# Phage-related protein (Persephonella): nanobody interface notes

Target, the phage-related protein from Persephonella: MAEILVLTDDKVYRLYILDSVVKDIDKLKDKRSIKSIKIGIGRLAERIPNKPEQWESIKGCENLFELKIKPYRLACYVKGMDILILHIWRVQKNMSKQKRVDIEKACRIAKEVKDEFEKLVRGI

Starting nanobody, numbered sequentially along the chain: QVQLVQSGGGLVQAGGSLRLSCAASVRLRLLNAIGWYRQAPGKQRELVADIDTRGDTNYADSGKGRFTISRDNAKNTVYLQMNRLKPEDTAVYYCHAKDWIDSDDNAWGQGTQVTVSS

Here is the predicted structure of the unmutated complex.
């Protein structure tokens, strides 16, 4: 059950987030990590990062990008000036299998919510 | 910008009860904390109670045991139930919220007068 929440609509980019991602972030035990993630999301509303260490396309998934806030990644679906944050995961050393699983999950979520998100963006 | 619309309040005799409501323009899940402050004439605004996204409540000593904060996520509304009201509870009550994404961005309701007569 993917509920899309409007985070901001008065900045350069309009940000949206799945309710499940809000829950996942709030469940983190490390308050500094929660703060860093929220700051990174807030900065995204003003500017898409231009360095691959911060922002990178996800190959094989249309319009999907990873926002990198070490040690976390956020999958972001981008349609013009509208950005939907739809998945978060932690990256650990020597865990490439886990990263692949999380990327595949993000792609599946994107396919599941794409039509609803694009309809919301257009008001259709 | 988060907008908070308050309702409730008014005049009540000592020992009585009032329920304050605060409706948010966004889902309550997108507010780190939401609750009430109050300001009596000639005094500084002080916290009364708040509730965070985890459901953890925080009460000021002045209302502890008499005041209960709760939320209804479906209505995007939080409530302050105030029982056994005392004349010293007379104040303007302000709903307050901290934005989930920007903790420095505070939202305030319009204020509602609570007057407790002896």
């Amino acid at each position: 059950m993917a509920e899309i929440l409007v985070l901001t609509d008065d900045k350069v980019y309009r940000l949206y987030i799945l309710d499940s991602v809000v829950k996942d972030i709030d469940k983190l035990k490390d308050k500094r990590s929660i703060k860093s993630i929220k700051i990174g999301i807030g900065r995204l509303a003003e500017r898409i990062p231009n360095k691959p260490e911060q922002w990178e396309s996800i190959k094989g998934c249309e319009n999907l990008f990873e926002l990198k806030i070490k040690p976390y990644r956020l999958a972001c679906y981008v349609k013009g000036m509208d950005i939907l944050i739809l998945h978060i995961w932690r990256v650990q050393k020597n865990m490439s299998k886990q990263k692949r699983v999380d990327i595949e999950k993000a792609c599946r979520i994107a396919k599941e919510v794409k039509d609803e998100f694009e309809k919301l963006v257009r008001g259709i | 910008q988060v907008q908070l619309v308050q309702s409730g309040g008014g005049l009540v005799q000592a020992g009585g009860s009032l329920r304050l409501s605060c409706a948010a323009s966004v889902r309550l899940r997108l507010l780190n904390a939401i609750g009430w402050y109050r300001q009596a004439p000639g005094k500084q605004r002080e916290l009364v109670a708040d509730i965070d996204t985890r459901g953890d409540t925080n009460y000021a000593d002045s209302g502890k045991g008499r005041f209960t904060i709760s939320r209804d996520n479906a209505k995007n509304t939080v409530y302050l139930q105030m029982n056994r009201l005392k004349p010293e509870d007379t104040a303007v009550y302000y709903c307050h919220a901290k934005d989930w994404i920007d903790s420095d961005d505070n939202a305030w309701g319009q204020g509602t007068q609570v007057t407790v007569s002896s």

The structures, contacts and outcomes below are all computed: each effect reflects how a prediction model rates the interface, and none has been confirmed by experiment.

## CDR2 and the tip of CDR3

Arg54 to Trp yields a binder that, compared to the baseline, is predicted to grip the target less firmly. Arg54 sits in the binder's CDR2, where its side chain hydrogen-bonds to the backbone of the target's Asp26. Trp54 has no reliably modelled position, so its own contacts can't be read. Losing a long, polar side chain that could reach that backbone may be the cost. The baseline keeps Arg54.

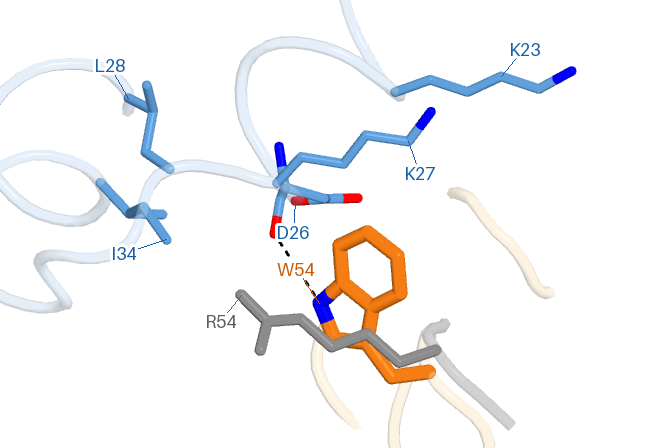
Arg54 to Trp, with the old side chain in gray, the new one in orange and target residues, including Asp26 and Lys23, in blue. In every panel, a dashed line is a polar contact in that particular model; the description keeps to bonds found in a majority of the models.

It would seem that Ile101 to Leu leaves predicted affinity for the target higher. Residue 101 is in CDR3, and Ile101 packs against the target's Lys38 and Ile41. Leu101 keeps both contacts and adds Leu7, which probably helps by burying more nonpolar surface. Arg54 loses its hydrogen bond to Asp26 in this model, yet the overall prediction still improves. Leu101 joins the baseline.

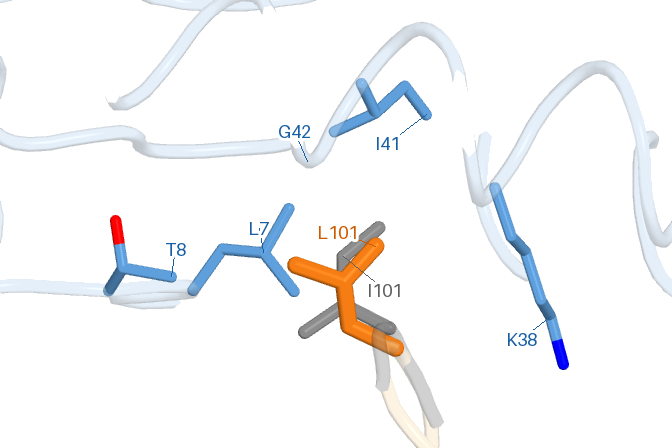
Ile101 to Leu beside the target's Leu7, Lys38 and Ile41.

So here's the deal with the variant that pairs Trp100 to Tyr with Leu101 to Glu: it is predicted to bind the target far worse. In the baseline, Trp100 packs across Leu7, Ile17, Val22, Ile25, Asp26 and Lys38 of the target, and also hydrogen-bonds to Asp26 and, through its backbone, to Lys38. Leu101 packs beside it. Neither replacement has a dependable modelled position. Putting a charged Glu where Leu101 met nonpolar residues is a likely problem, but the pair can't be separated here. Both substitutions are dropped.

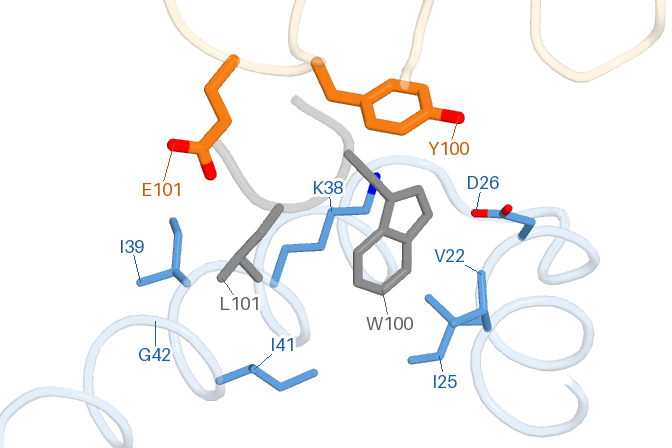
Trp100 to Tyr and Leu101 to Glu, laid onto the earlier design's pose near the target's Val22, Ile25, Asp26, Lys38 and Ile41.

## CDR1 and CDR3 around the target's Val22 and Asp26

As for Arg29 to His, the binder ends up with weaker predicted binding. Arg29, in CDR1, forms a salt bridge with the target's Asp19 and packs on Val22 and Lys23, although its positive charge lies close to that of Lys23. His29 keeps only the Lys23 packing. Thr53 gains a hydrogen bond to Asp26, which doesn't make up the difference. The shorter side chain probably gives up too much by losing both Asp19 and Val22. Arg29 stays.

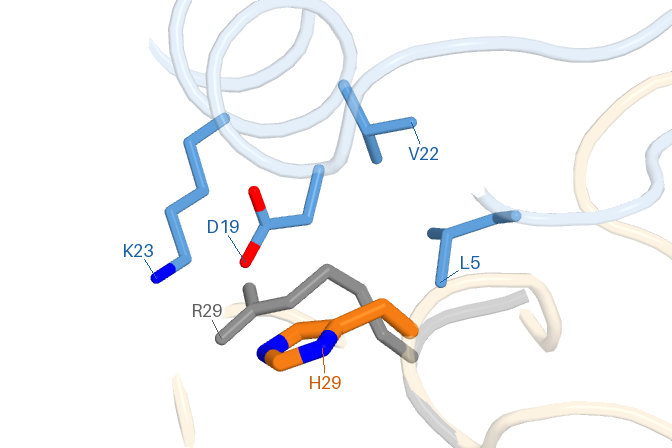
Arg29 to His near the target's Asp19, Val22 and Lys23.

With Trp100 to Asp in place, the target is expected to be engaged far worse than by the baseline. Trp100 is the broad aromatic contact of CDR3, surrounded by Leu7, Ile17, Val22 and Ile25 of the target. Asp100 can't be placed with confidence. A small, negatively charged side chain is a poor match for nonpolar surroundings, and it would also sit near the target's own Asp26. Trp100 is retained.

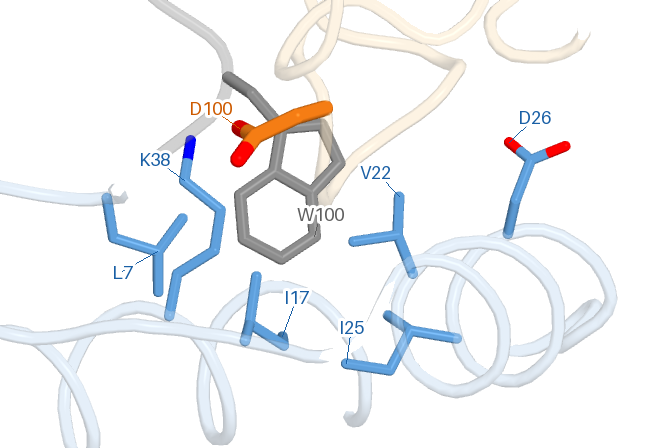
Trp100 to Asp among the target's Leu7, Ile17, Val22, Ile25, Asp26 and Lys38.

Thr53 to Lys yields a binder that, compared to the baseline, is predicted to grip the target more firmly. Thr53, in CDR2, makes no steady contact in the baseline. Lys53 forms a salt bridge with the target's Asp26, while Trp100 gives up its packing on that same residue but keeps its hydrogen bond there. The new pairing of opposite charges is the likely gain. Lys53 is carried forward.

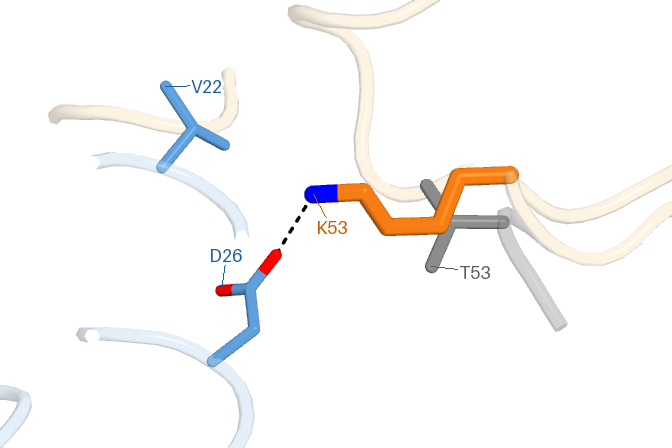
Thr53 to Lys near the target's Asp26 and Val22.

It would seem that Trp100 to Phe leaves predicted affinity for the target lower. Phe100 still packs on Leu7, Val22, Ile25 and Lys38, and its backbone still hydrogen-bonds to Lys38. It loses the packing on Ile17 and the hydrogen bond to Asp26. Asn32 gains a hydrogen bond to Lys38, without rescuing the prediction. Phe is aromatic but smaller than Trp and has no polar group in its ring, which fits the losses. Trp100 remains in the baseline.

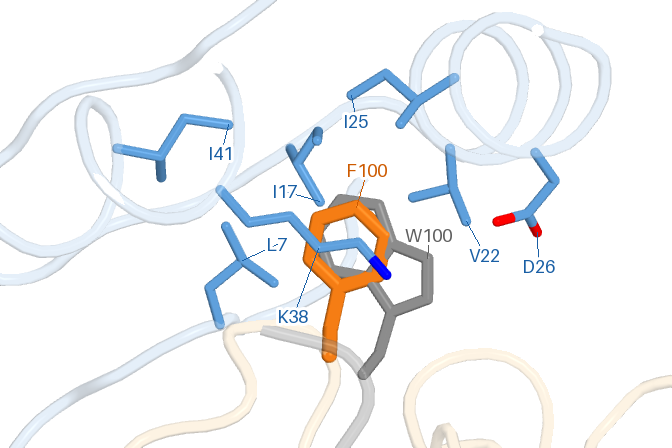
Trp100 to Phe among the target's Leu7, Ile17, Val22, Ile25, Asp26 and Lys38.

## CDR1 along the target's Glu3, Leu5 and Leu7

So here's the deal with the Arg27 to Phe variant: it is predicted to bind the target far worse. Arg27 sits in CDR1 and forms a salt bridge with the target's Glu3. Phe27 packs on Leu5 instead, and Arg29 picks up a salt bridge with Glu3. That leaves Glu3 paired, but an uncharged ring can't replace the charge at position 27 itself, which may account for part of the drop. Arg27 stays.

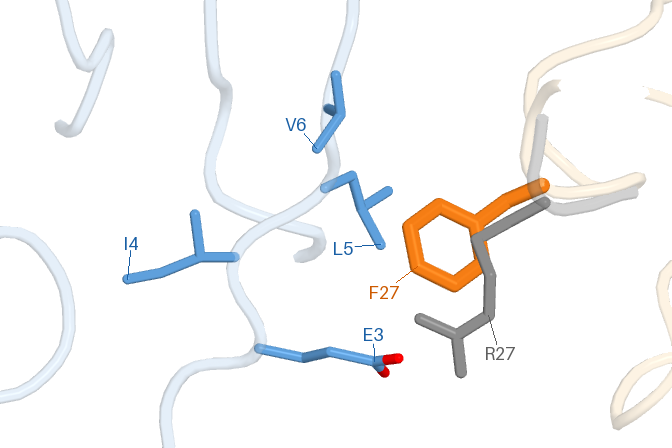
Arg27 to Phe near the target's Glu3 and Leu5.

As for Leu30 to Arg, the binder ends up with far weaker predicted binding. Leu30, also in CDR1, packs on the target's Leu5 and Leu7. Arg30 keeps Leu7 and hydrogen-bonds to its backbone, but loses Leu5. Elsewhere, Arg29 gains a salt bridge with Glu3 and Leu101 lets go of Leu7. A charged side chain among leucines is probably costly, even with new polar contacts. Leu30 is kept.

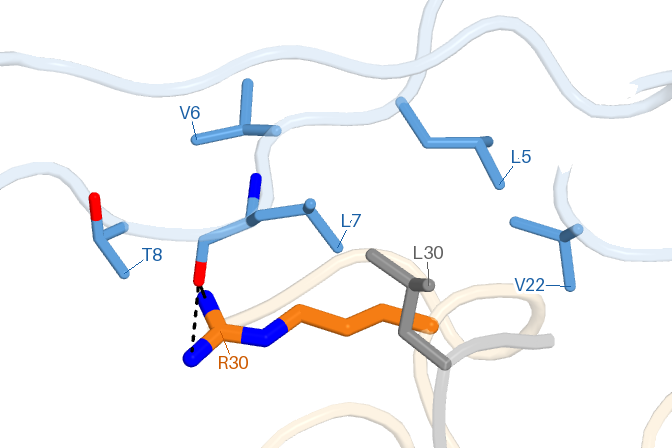
Leu30 to Arg near the target's Leu5 and Leu7.

With Leu30 to Ile in place, the target is predicted to be engaged worse than by the baseline. Ile30 packs on the same two target residues, Leu5 and Leu7, and is just as nonpolar. The one listed loss is elsewhere: Leu101 no longer packs on Leu7. The contacts don't fully explain the result, though the different branching of the side chain may matter. Leu30 stays in place.

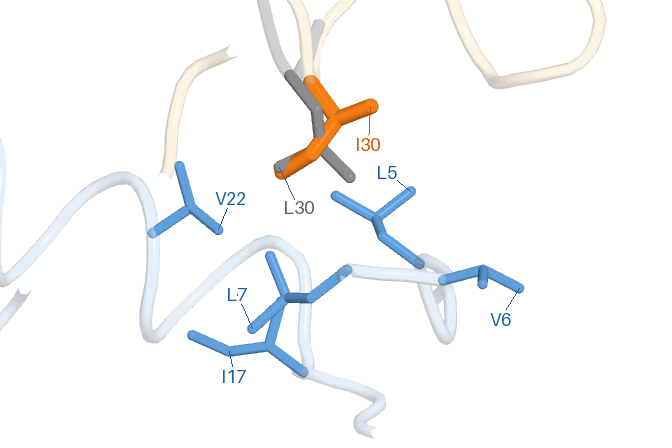
Leu30 to Ile near the target's Leu5, Leu7 and Val22.

## CDR3 position 101 and CDR1 positions 27 and 29

Leu101 to Ser yields a binder that, compared to the baseline, is predicted to grip the target far less firmly. Leu101 packs on the target's Leu7, Lys38 and Ile41. Ser101 makes only marginal contact with Leu7 and Lys38, and none with Ile41. A small polar side chain likely leaves this nonpolar contact unfilled. Leu101 is retained.

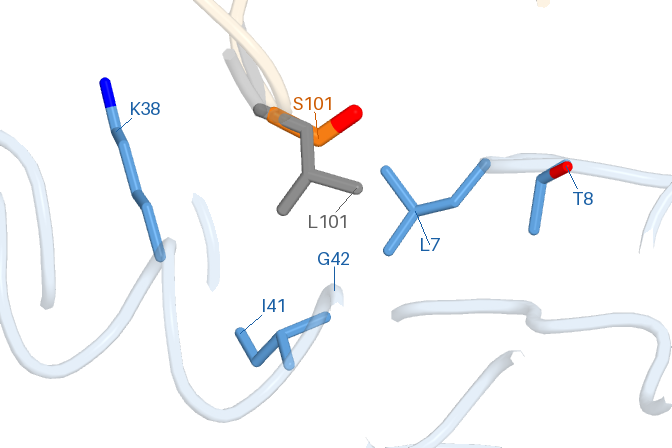
Leu101 to Ser near the target's Leu7, Lys38 and Ile41.

It would seem that Arg27 to Leu combined with Arg29 to Trp leaves predicted affinity for the target far lower. The two arginines form salt bridges with Glu3 and Asp19 of the target. Neither Leu27 nor Trp29 has a trustworthy modelled position. Removing two positive charges that face acidic residues may contribute, but the result doesn't show which substitution does the harm. Both arginines remain.

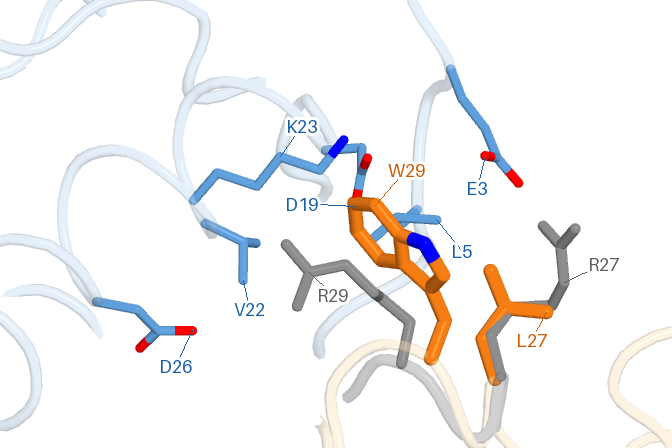
Arg27 to Leu and Arg29 to Trp, laid onto the earlier design's pose near the target's Glu3, Asp19, Val22 and Lys23.

## CDR1 facing the target's Val22, Lys23 and Lys38

So here's the deal with the Arg29 to Ile variant: it is predicted to bind the target better. Ile29 gives up the salt bridge with Asp19 but packs on Val22 and Lys23, and no longer places a positive charge beside Lys23. Nonpolar packing on Val22, which His29 lacked, is a plausible reason. Ile29 joins the baseline.

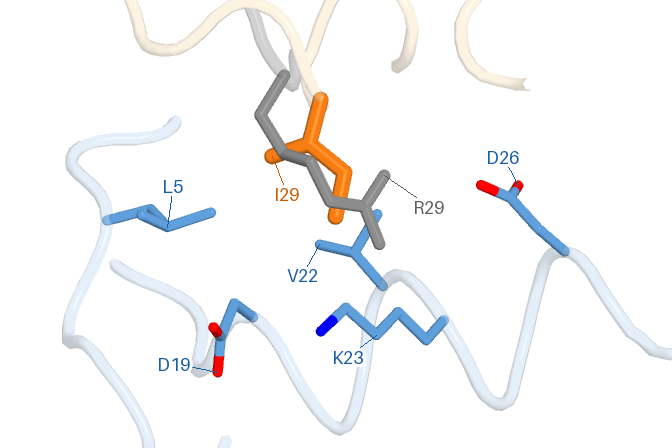
Arg29 to Ile near the target's Asp19, Val22 and Lys23.

As for Asn32 to Glu together with Asn106 to Gln, the binder ends up with stronger predicted binding. Asn32, in CDR1, has only a slight contact with the target's Lys38, whereas Glu32 forms a salt bridge with it. Residue 106, in CDR3, has no steady target contact before or after. The new charge pairing is the likelier source of the gain, but the two substitutions aren't tested apart. Both are carried forward.

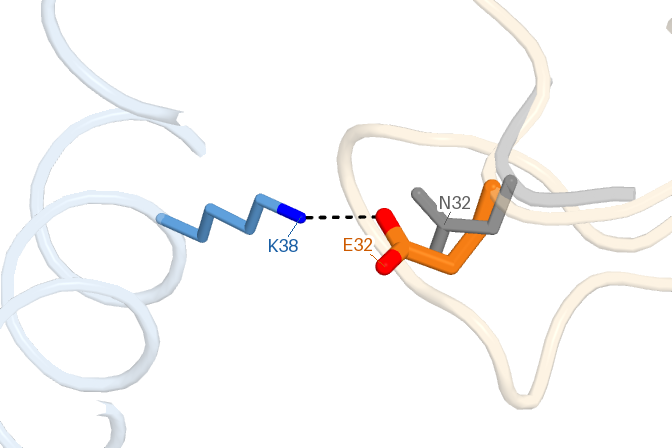
Asn32 to Glu beside the target's Lys38.

With Ile29 to Leu in place, the target is predicted to be engaged about as well as by the baseline. Leu29 keeps the packing on Val22 and exchanges Lys23 for Leu5. The two side chains are similar in size and equally nonpolar, which fits the near tie. The baseline keeps Ile29.

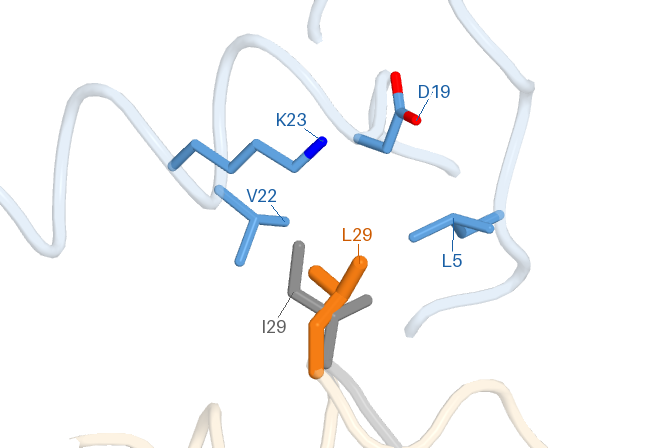
Ile29 to Leu near the target's Leu5, Val22 and Lys23.

## The resulting binder

The overall best design carries Ile29, Glu32, Lys53, Leu101 and Gln106, and is predicted to bind far better than the starting nanobody.

Best design: QVQLVQSGGGLVQAGGSLRLSCAASVRLILLEAIGWYRQAPGKQRELVADIDKRGDTNYADSGKGRFTISRDNAKNTVYLQMNRLKPEDTAVYYCHAKDWLDSDDQAWGQGTQVTVSS

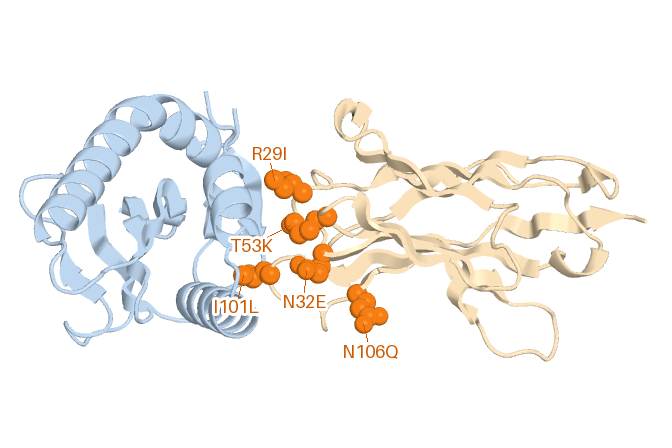
The whole complex, with the target in pale blue, the binder in pale orange and the side chains that differ from the start as orange spheres.

## What this target wants from a binder

The predictions favor a large aromatic anchor in CDR3, ringed by matched charges. Trp100 fills the pocket lined by Leu7, Ile17, Val22 and Ile25 and also hydrogen-bonds to Asp26. Phe is predicted to be weaker there and Asp far weaker; Tyr was seen only alongside Glu101, so its own effect is unknown.

Next to it, position 101 favors a nonpolar side chain, with Leu ahead of Ile and Ser a poor substitute. Position 30 also favors Leu: Arg is predicted to cost a lot, and even Ile costs something.

Charge helps where it finds a partner. The predictions favor Arg27 facing Glu3 and Lys53 facing Asp26. Glu32 facing Lys38 looks useful too, though it arrived with Gln106. At position 54, Arg is preferred to Trp, even though its hydrogen bond to Asp26 isn't always present.

Position 29 shows that a salt bridge isn't always the best choice. Ile or Leu packing on Val22 is predicted to do better than Arg paired with Asp19, while His does worse than Arg. Trp29 was tried only with Leu27, so it remains unresolved.

What to avoid is polar or charged side chains against the leucines and Ile41, and loss of the charge that meets Glu3.